# Mutations in a minibinder against PhoP

The target is PhoP, a two-component response regulator involved in phosphate regulation, from *Acidobacterium capsulatum*.

Target sequence: MSDQPRLLCIDDEVIGLKVRRAVLERAGYEVVTAPDGRTGIELFAEQLFDGVVVDFLLPDADGGQVASQLRQIRPEVPVMLLSAYPNLPEEVLQRVDCSVMKGMGTEEFLRSVAAMVKRHPSGEHASR

Starting binder sequence: MTEREREKEDLRLMITDVIQHAIDTILILRYGLDEDEIVELADVSHEIAYKIAGKIVEELDKQ

All structures and binding outcomes here are computed predictions, and none is an experimental measurement.

## Trial 1: glutamate in place of Asp17, asparagine in place of Val39

The starting design is the first baseline. Its Asp17 rests against target Lys102, and its Val39 against target Ala22, Val23 and Arg26. Mutating both is predicted to weaken binding greatly. The binder cannot be placed reliably, perhaps because polar asparagine suits a largely nonpolar patch poorly, though either mutation could be responsible.

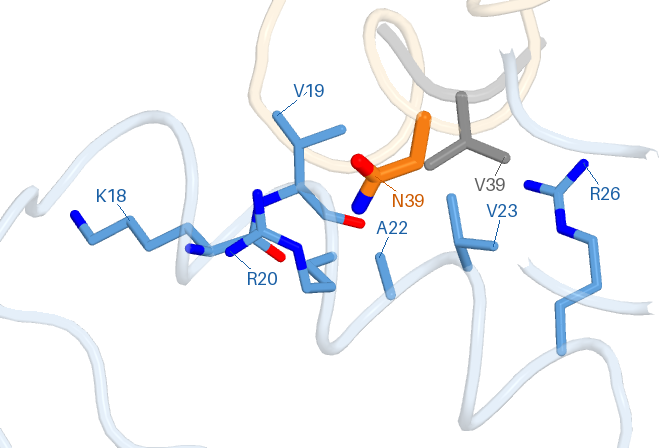
Asparagine (orange) in place of Val39 (gray), overlaid on the baseline pose near target Ala22, Val23 and Arg26 (blue). Dashes in these pictures mark polar contacts in a single prediction; the text counts only contacts that most of the models share.

## Trial 2: proline in place of Asp36, tyrosine in place of His46

In the binder's second helix, the Asp36 backbone hydrogen-bonds to target Arg26, while His46 hydrogen-bonds to the backbone of target Gly103. The variant ranks far worse, and its position is uncertain. Proline may distort the helix, or tyrosine may be too long to preserve histidine's bond.

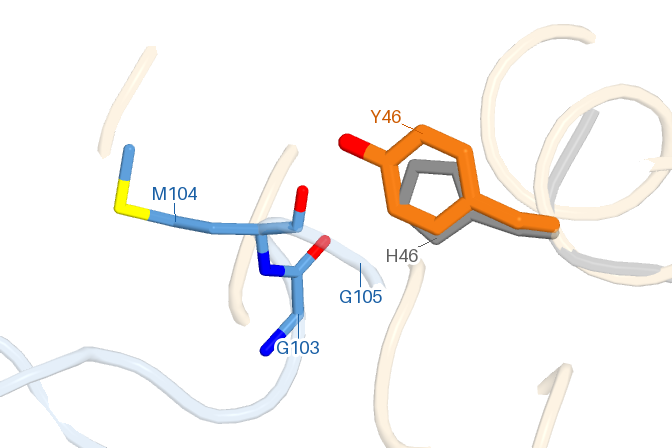
Tyrosine in place of His46, overlaid on the baseline pose near target Gly103, Met104 and Gly105.

## Trial 3: glutamate in place of Thr25

Thr25, in the binder's first helix, lies against target Ile15. Predicted binding is reduced with glutamate. The new residue makes no lasting target contact, plausibly because a carboxylate prefers water to a hydrocarbon surface.

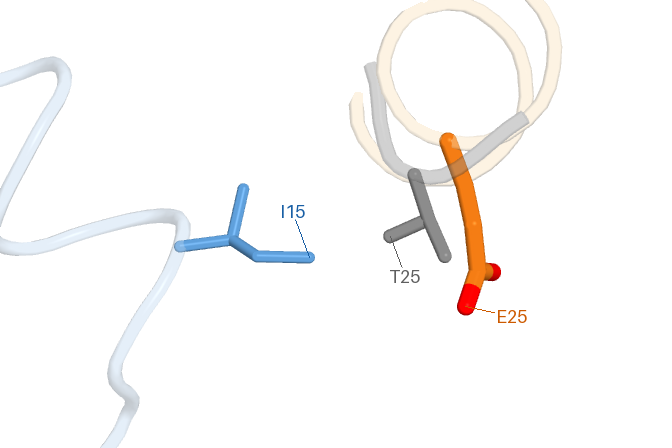
Glutamate in place of Thr25, beside target Ile15.

## Trial 4: glutamine in place of Glu35

Binder Glu35 contacts target Lys18 and Ala22, and glutamine keeps its shape while removing its charge. The calculation strongly disfavors this mutation. No dependable arrangement emerges, suggesting that negative charge matters beside this target helix, which carries several basic residues.

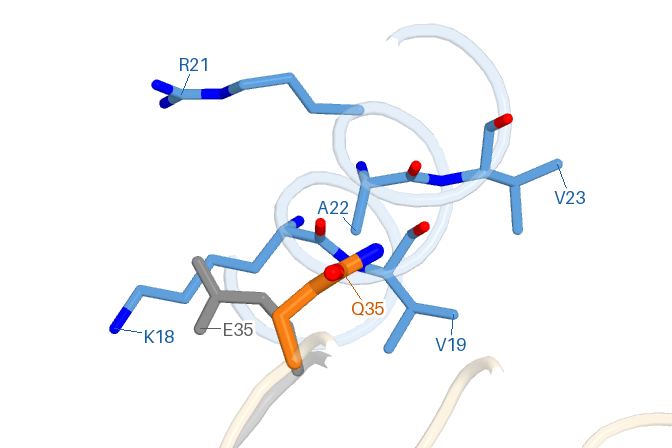
Glutamine in place of Glu35, overlaid on the baseline pose near target Lys18 and Ala22.

## Trial 5: glutamine in place of Glu35, aspartate in place of Glu40

The same mutation is now paired with a shortening of binder Glu40, which grazes target Arg26. This pair is far inferior to the baseline by the score. Placement is again uncertain, with no sign that aspartate compensates for glutamine.

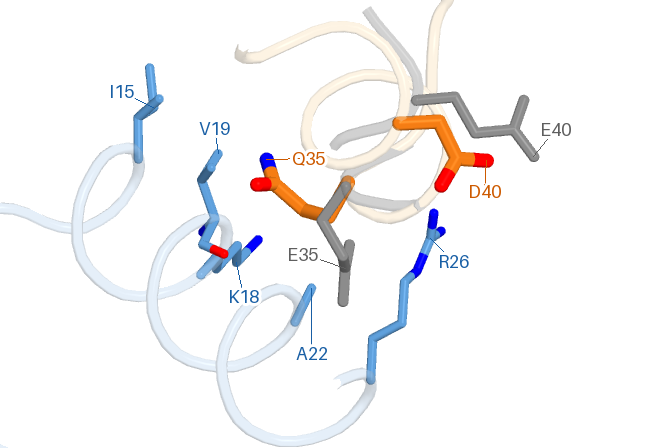
Glutamine and aspartate in place of Glu35 and Glu40, overlaid on the baseline pose near target Lys18, Ala22 and Arg26.

## Trial 6: leucine in place of Glu35, arginine in place of Ala42

Binder Glu35, beside target Lys18 and Ala22, becomes nonpolar, while binder Ala42, which brushes target Thr106, becomes large and positive. The design ranks worse. Without a trustworthy complex, lost acidity and added bulk both remain possible causes.

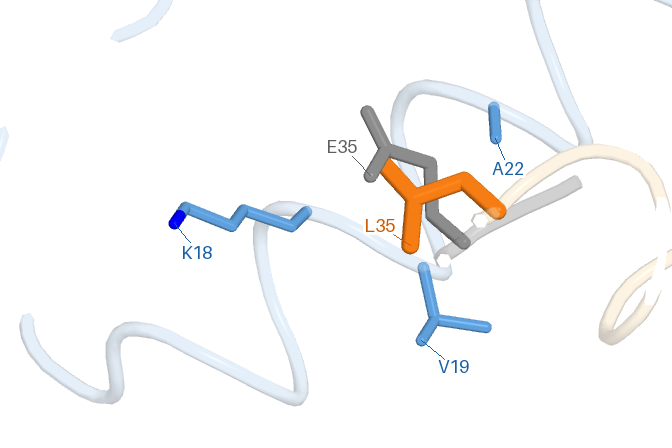
Leucine in place of Glu35, with target Lys18, Val19 and Ala22.

## Trial 7: arginine in place of His21, valine in place of Thr25

Binder His21 hydrogen-bonds to target Glu13, one helical turn from where binder Thr25 meets target Ile15. Together the mutations are predicted to weaken binding. Arginine forms a salt bridge with target Glu13 but approaches the positive target Lys102, and valine only skims target Ile15. Repulsion or looser packing could explain the loss.

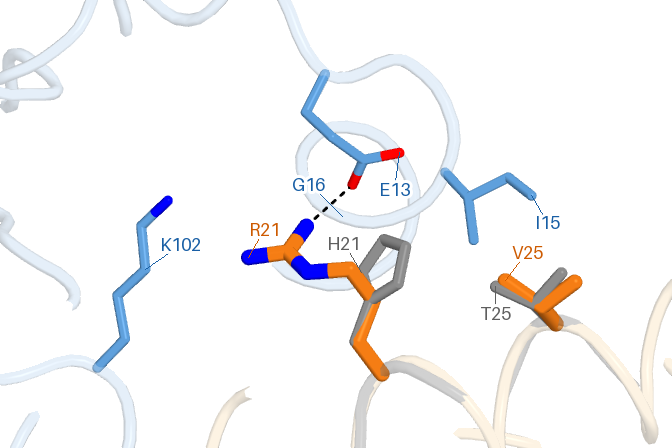
Arginine and valine in place of His21 and Thr25, with target Glu13, Ile15 and Lys102.

## Trial 8: arginine in place of His21

This trial isolates the mutation of binder His21, the partner of target Glu13. Arginine alone is also disfavored. Both the salt bridge and the approach to target Lys102 recur, so the neighboring positive charge probably offsets the attraction.

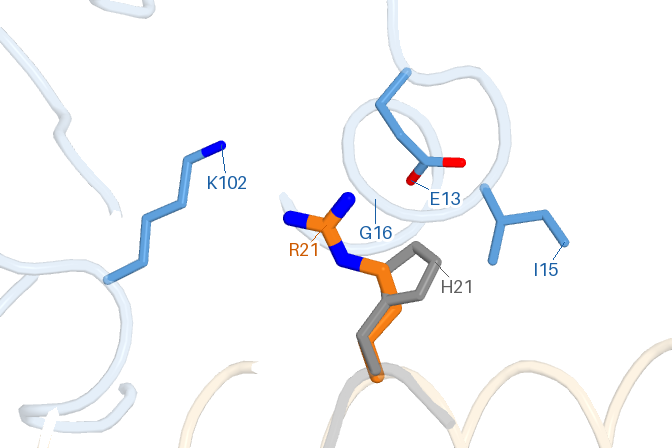
Arginine in place of His21, with target Glu13 and Lys102.

## Trial 9: isoleucine in place of Asp10

Binder Asp10 sits against Pro86 in a target loop. Predicted binding is improved, and the variant becomes the baseline. Isoleucine keeps the proline contact. Elsewhere, binder Asp24 and Ile28 gain contacts with target Val19 and Lys18, respectively, while binder Glu35 nears the like-charged target Glu25 and binder Asp36 loses its backbone bond to target Arg26. The gain may reflect this wider resettling as much as nonpolar packing on proline.

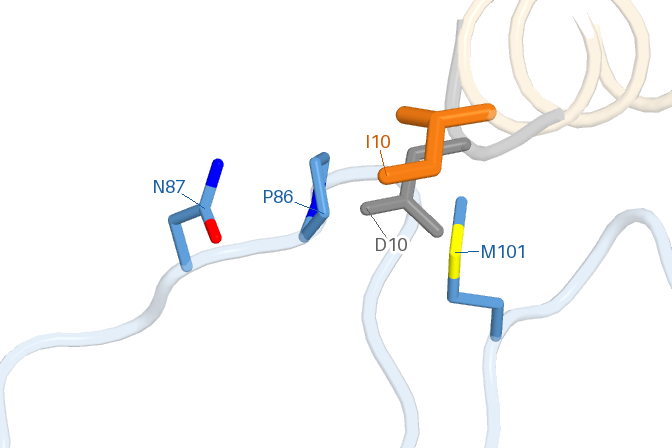
Isoleucine in place of Asp10, with target Pro86, Asn87 and Met101.

## Trial 10: lysine in place of Arg6, tryptophan in place of Ile38

Binder Arg6 has no stable target contact, whereas binder Ile38 nestles among target Lys18, Val19 and Ala22. The double mutant ranks far worse and has no well-defined position. Crowding by the large indole ring is the likelier cause, although it is not tested alone.

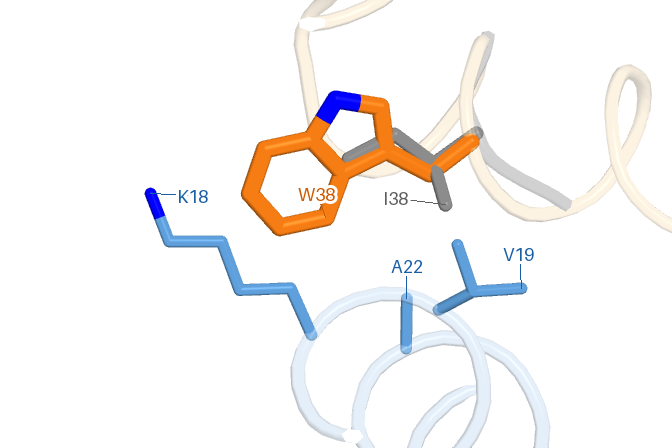
Tryptophan in place of Ile38, with target Lys18, Val19 and Ala22.

## Trial 11: asparagine in place of His21

A smaller polar residue replaces the binder histidine bonded to target Glu13. By the score, the result is inferior. Asparagine loses the bond and only brushes target Ile15 and Gly16, apparently lacking the necessary reach.

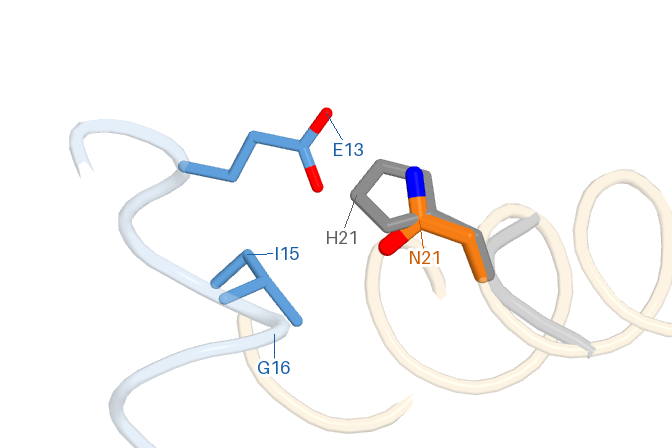
Asparagine in place of His21, with target Glu13, Ile15 and Gly16.

## Trial 12: leucine in place of Lys8

Binder Lys8 has no consistent partner on the target. Predicted binding is essentially unchanged, and the baseline stays. Leucine finds no partner either, as expected outside the interface.

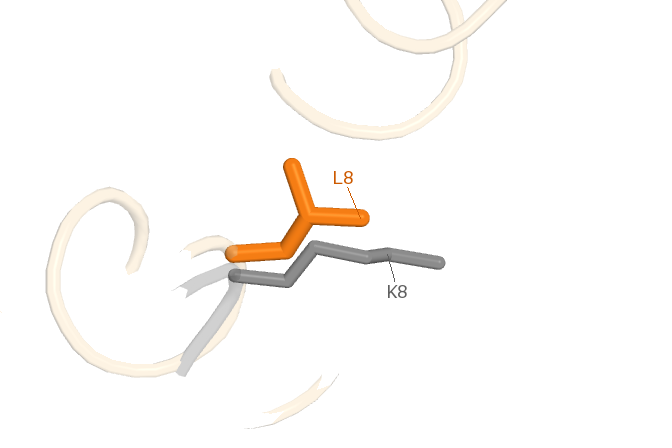
Leucine in place of Lys8, with no target residue near enough to draw.

## Trial 13: phenylalanine in place of Leu29, leucine in place of Ala42

Binder Leu29 contacts target Ile15, and binder Ala42 lightly meets target Val19, Val23 and Thr106. Enlarging both is strongly disfavored by the calculation. Phenylalanine stays on target Ile15 and the new leucine presses on target Val19, but binder Asp24, Thr25 and Ile28 lose packing contacts. The bulk may shift the helices, at a cost that new contacts from binder His21 and Glu40 do not repay.

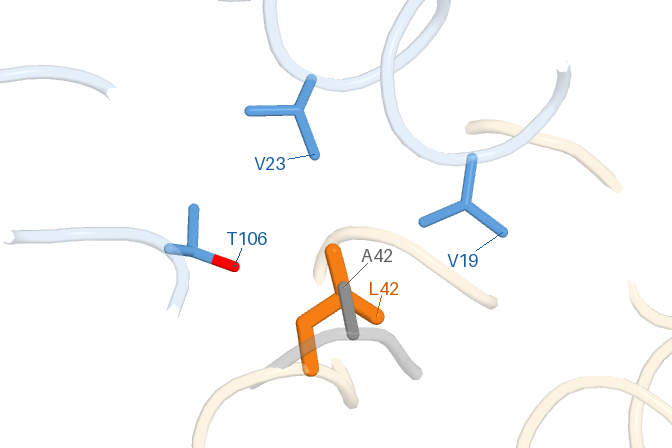
Leucine in place of Ala42, with target Val19, Val23 and Thr106.

## Trial 14: histidine in place of Met14, alanine in place of Val39

Binder Met14 lies across target Tyr85 and Pro86, while binder Val39 covers target Ala22, Val23 and Arg26. Predicted binding is sharply reduced. The complex is unreliable, possibly because nonpolar packing is diminished on both helices at once.

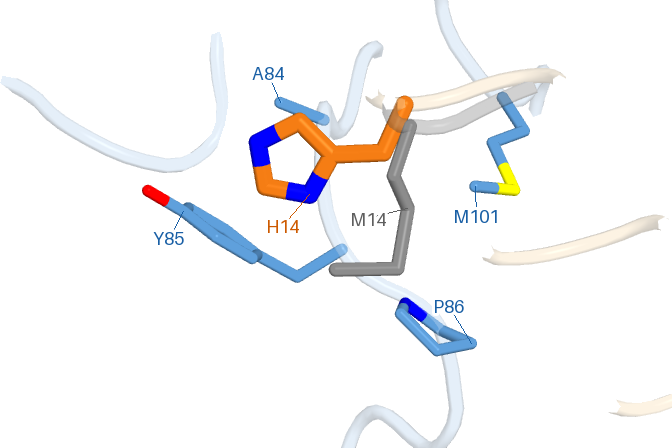
Histidine in place of Met14, with target Tyr85 and Pro86.

## Trial 15: serine in place of His21, asparagine in place of Asp24

Binder His21 bonds to target Glu13, and binder Asp24 leans on target Val19. This variant ranks far below the baseline. Serine makes no persistent contact, asparagine grazes target Val19, and binder Ile28 and Ile38 lose contacts, although binder Glu40 gains a salt bridge to target Arg26. Losing histidine's bond may help loosen the surrounding interface.

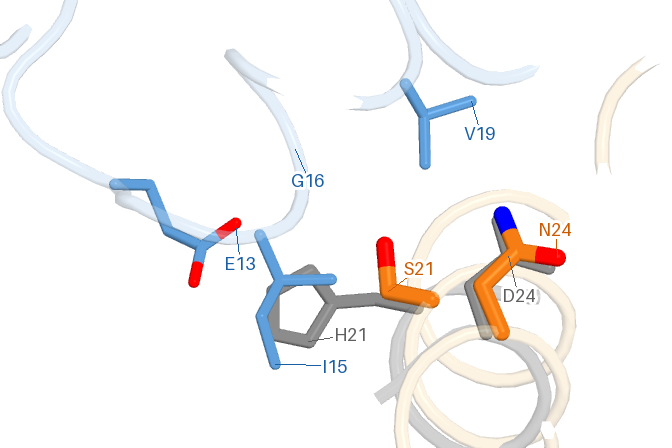
Serine and asparagine in place of His21 and Asp24, with target Glu13 and Val19.

## Trial 16: lysine in place of Glu35

Binder Glu35 now touches target Ala22 and lies near the acidic target Glu25. Reversing its charge is predicted to weaken binding greatly. No reliable placement results; repulsion from target Lys18, Arg21 and Arg26 may outweigh any attraction to that acid.

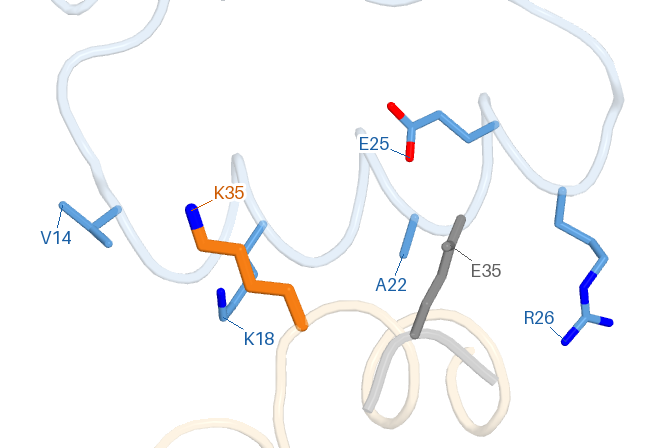
Lysine in place of Glu35, overlaid on the baseline pose near target Lys18, Ala22 and Glu25.

## Trial 17: alanine in place of Leu27, asparagine in place of Leu29

Binder Leu27 makes no sustained target contact, while binder Leu29 rests on target Ile15. The calculation favors the pair, and both mutations join the baseline. Alanine remains out of contact, and asparagine only skims target Ile15, so the contacts do not explain the gain.

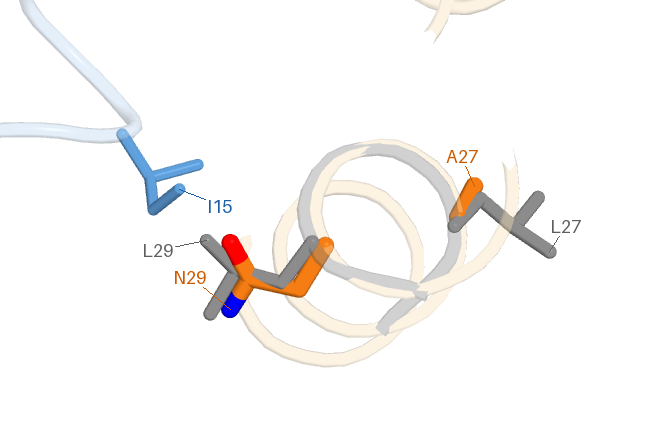
Alanine and asparagine in place of Leu27 and Leu29, with target Ile15.

## Trial 18: aspartate in place of Glu35

This mutation shortens the binder acid beside target Ala22 and Glu25. The variant ranks about level with the baseline and is not retained. Aspartate keeps both neighbors and adds a salt bridge to target Arg21. Set against glutamine and lysine, it suggests that charge matters more than length here.

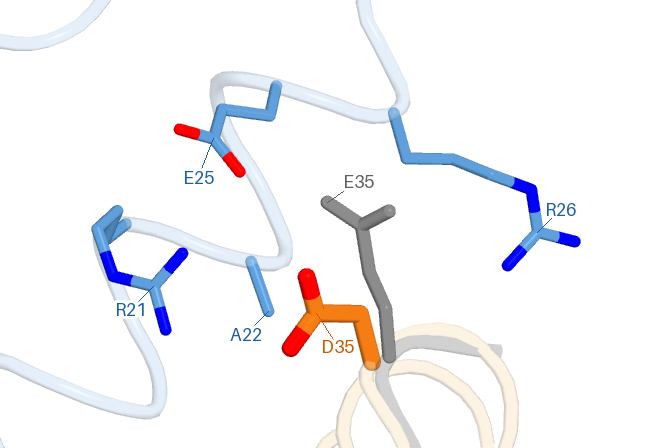
Aspartate in place of Glu35, with target Arg21, Ala22 and Glu25.

## Trial 19: arginine in place of Lys8, aspartate in place of Ile10

Binder Lys8 lies outside the interface, and binder Ile10, on target Pro86, reverts to its starting residue. The combination is superior by the score and becomes the baseline. Arginine has no lasting target contact and aspartate still meets the proline, leaving the gain unexplained. Neither mutation can be credited alone, but isoleucine appears dispensable in this background.

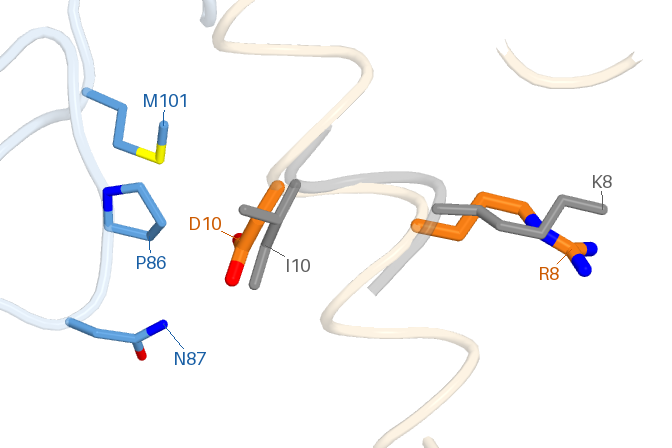
Arginine and aspartate in place of Lys8 and Ile10, with target Pro86, Asn87 and Met101.

## The resulting design and the target's preferences

The best design, from trial 19, ranks far better than the start and has a confidently predicted interface. It carries arginine in place of Lys8, alanine in place of Leu27 and asparagine in place of Leu29.

Final binder sequence: MTEREREREDLRLMITDVIQHAIDTIAINRYGLDEDEIVELADVSHEIAYKIAGKIVEELDKQ

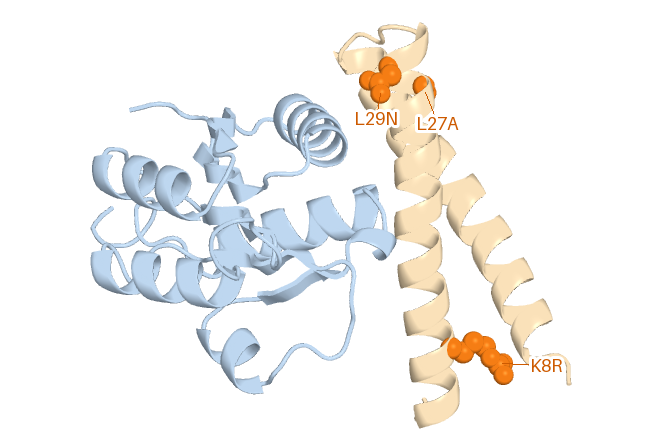
The final complex, with the target pale blue, the binder pale orange and side chains that differ from the start as orange spheres.

On the binder's first helix, the predictions favor histidine at position 21, bonded to target Glu13, over arginine or smaller polar residues. Binder Thr25 and Ile28 provide uncharged packing against target Ile15, and binder Asp24 rests on target Val19. Binder Asp10 and Met14 cover the target loop around Pro86, while binder Leu13, Thr16 and Asp17 line target Met101 to Met104. Of these five positions, only 10 is mutated alone, and it accommodates both aspartate and isoleucine.

On the second helix, the predictions favor an acid at position 35. Paired mutations suggest, less firmly, keeping the branched nonpolar Ile38 and Val39 against the target helix, a small residue at 42, and His46 bonded to the backbone of target Gly103 and Gly105. The binder changes to avoid are a neutral or positive residue at 35, glutamate at 25, replacement of His21 and, probably, extra bulk at 38 or 42.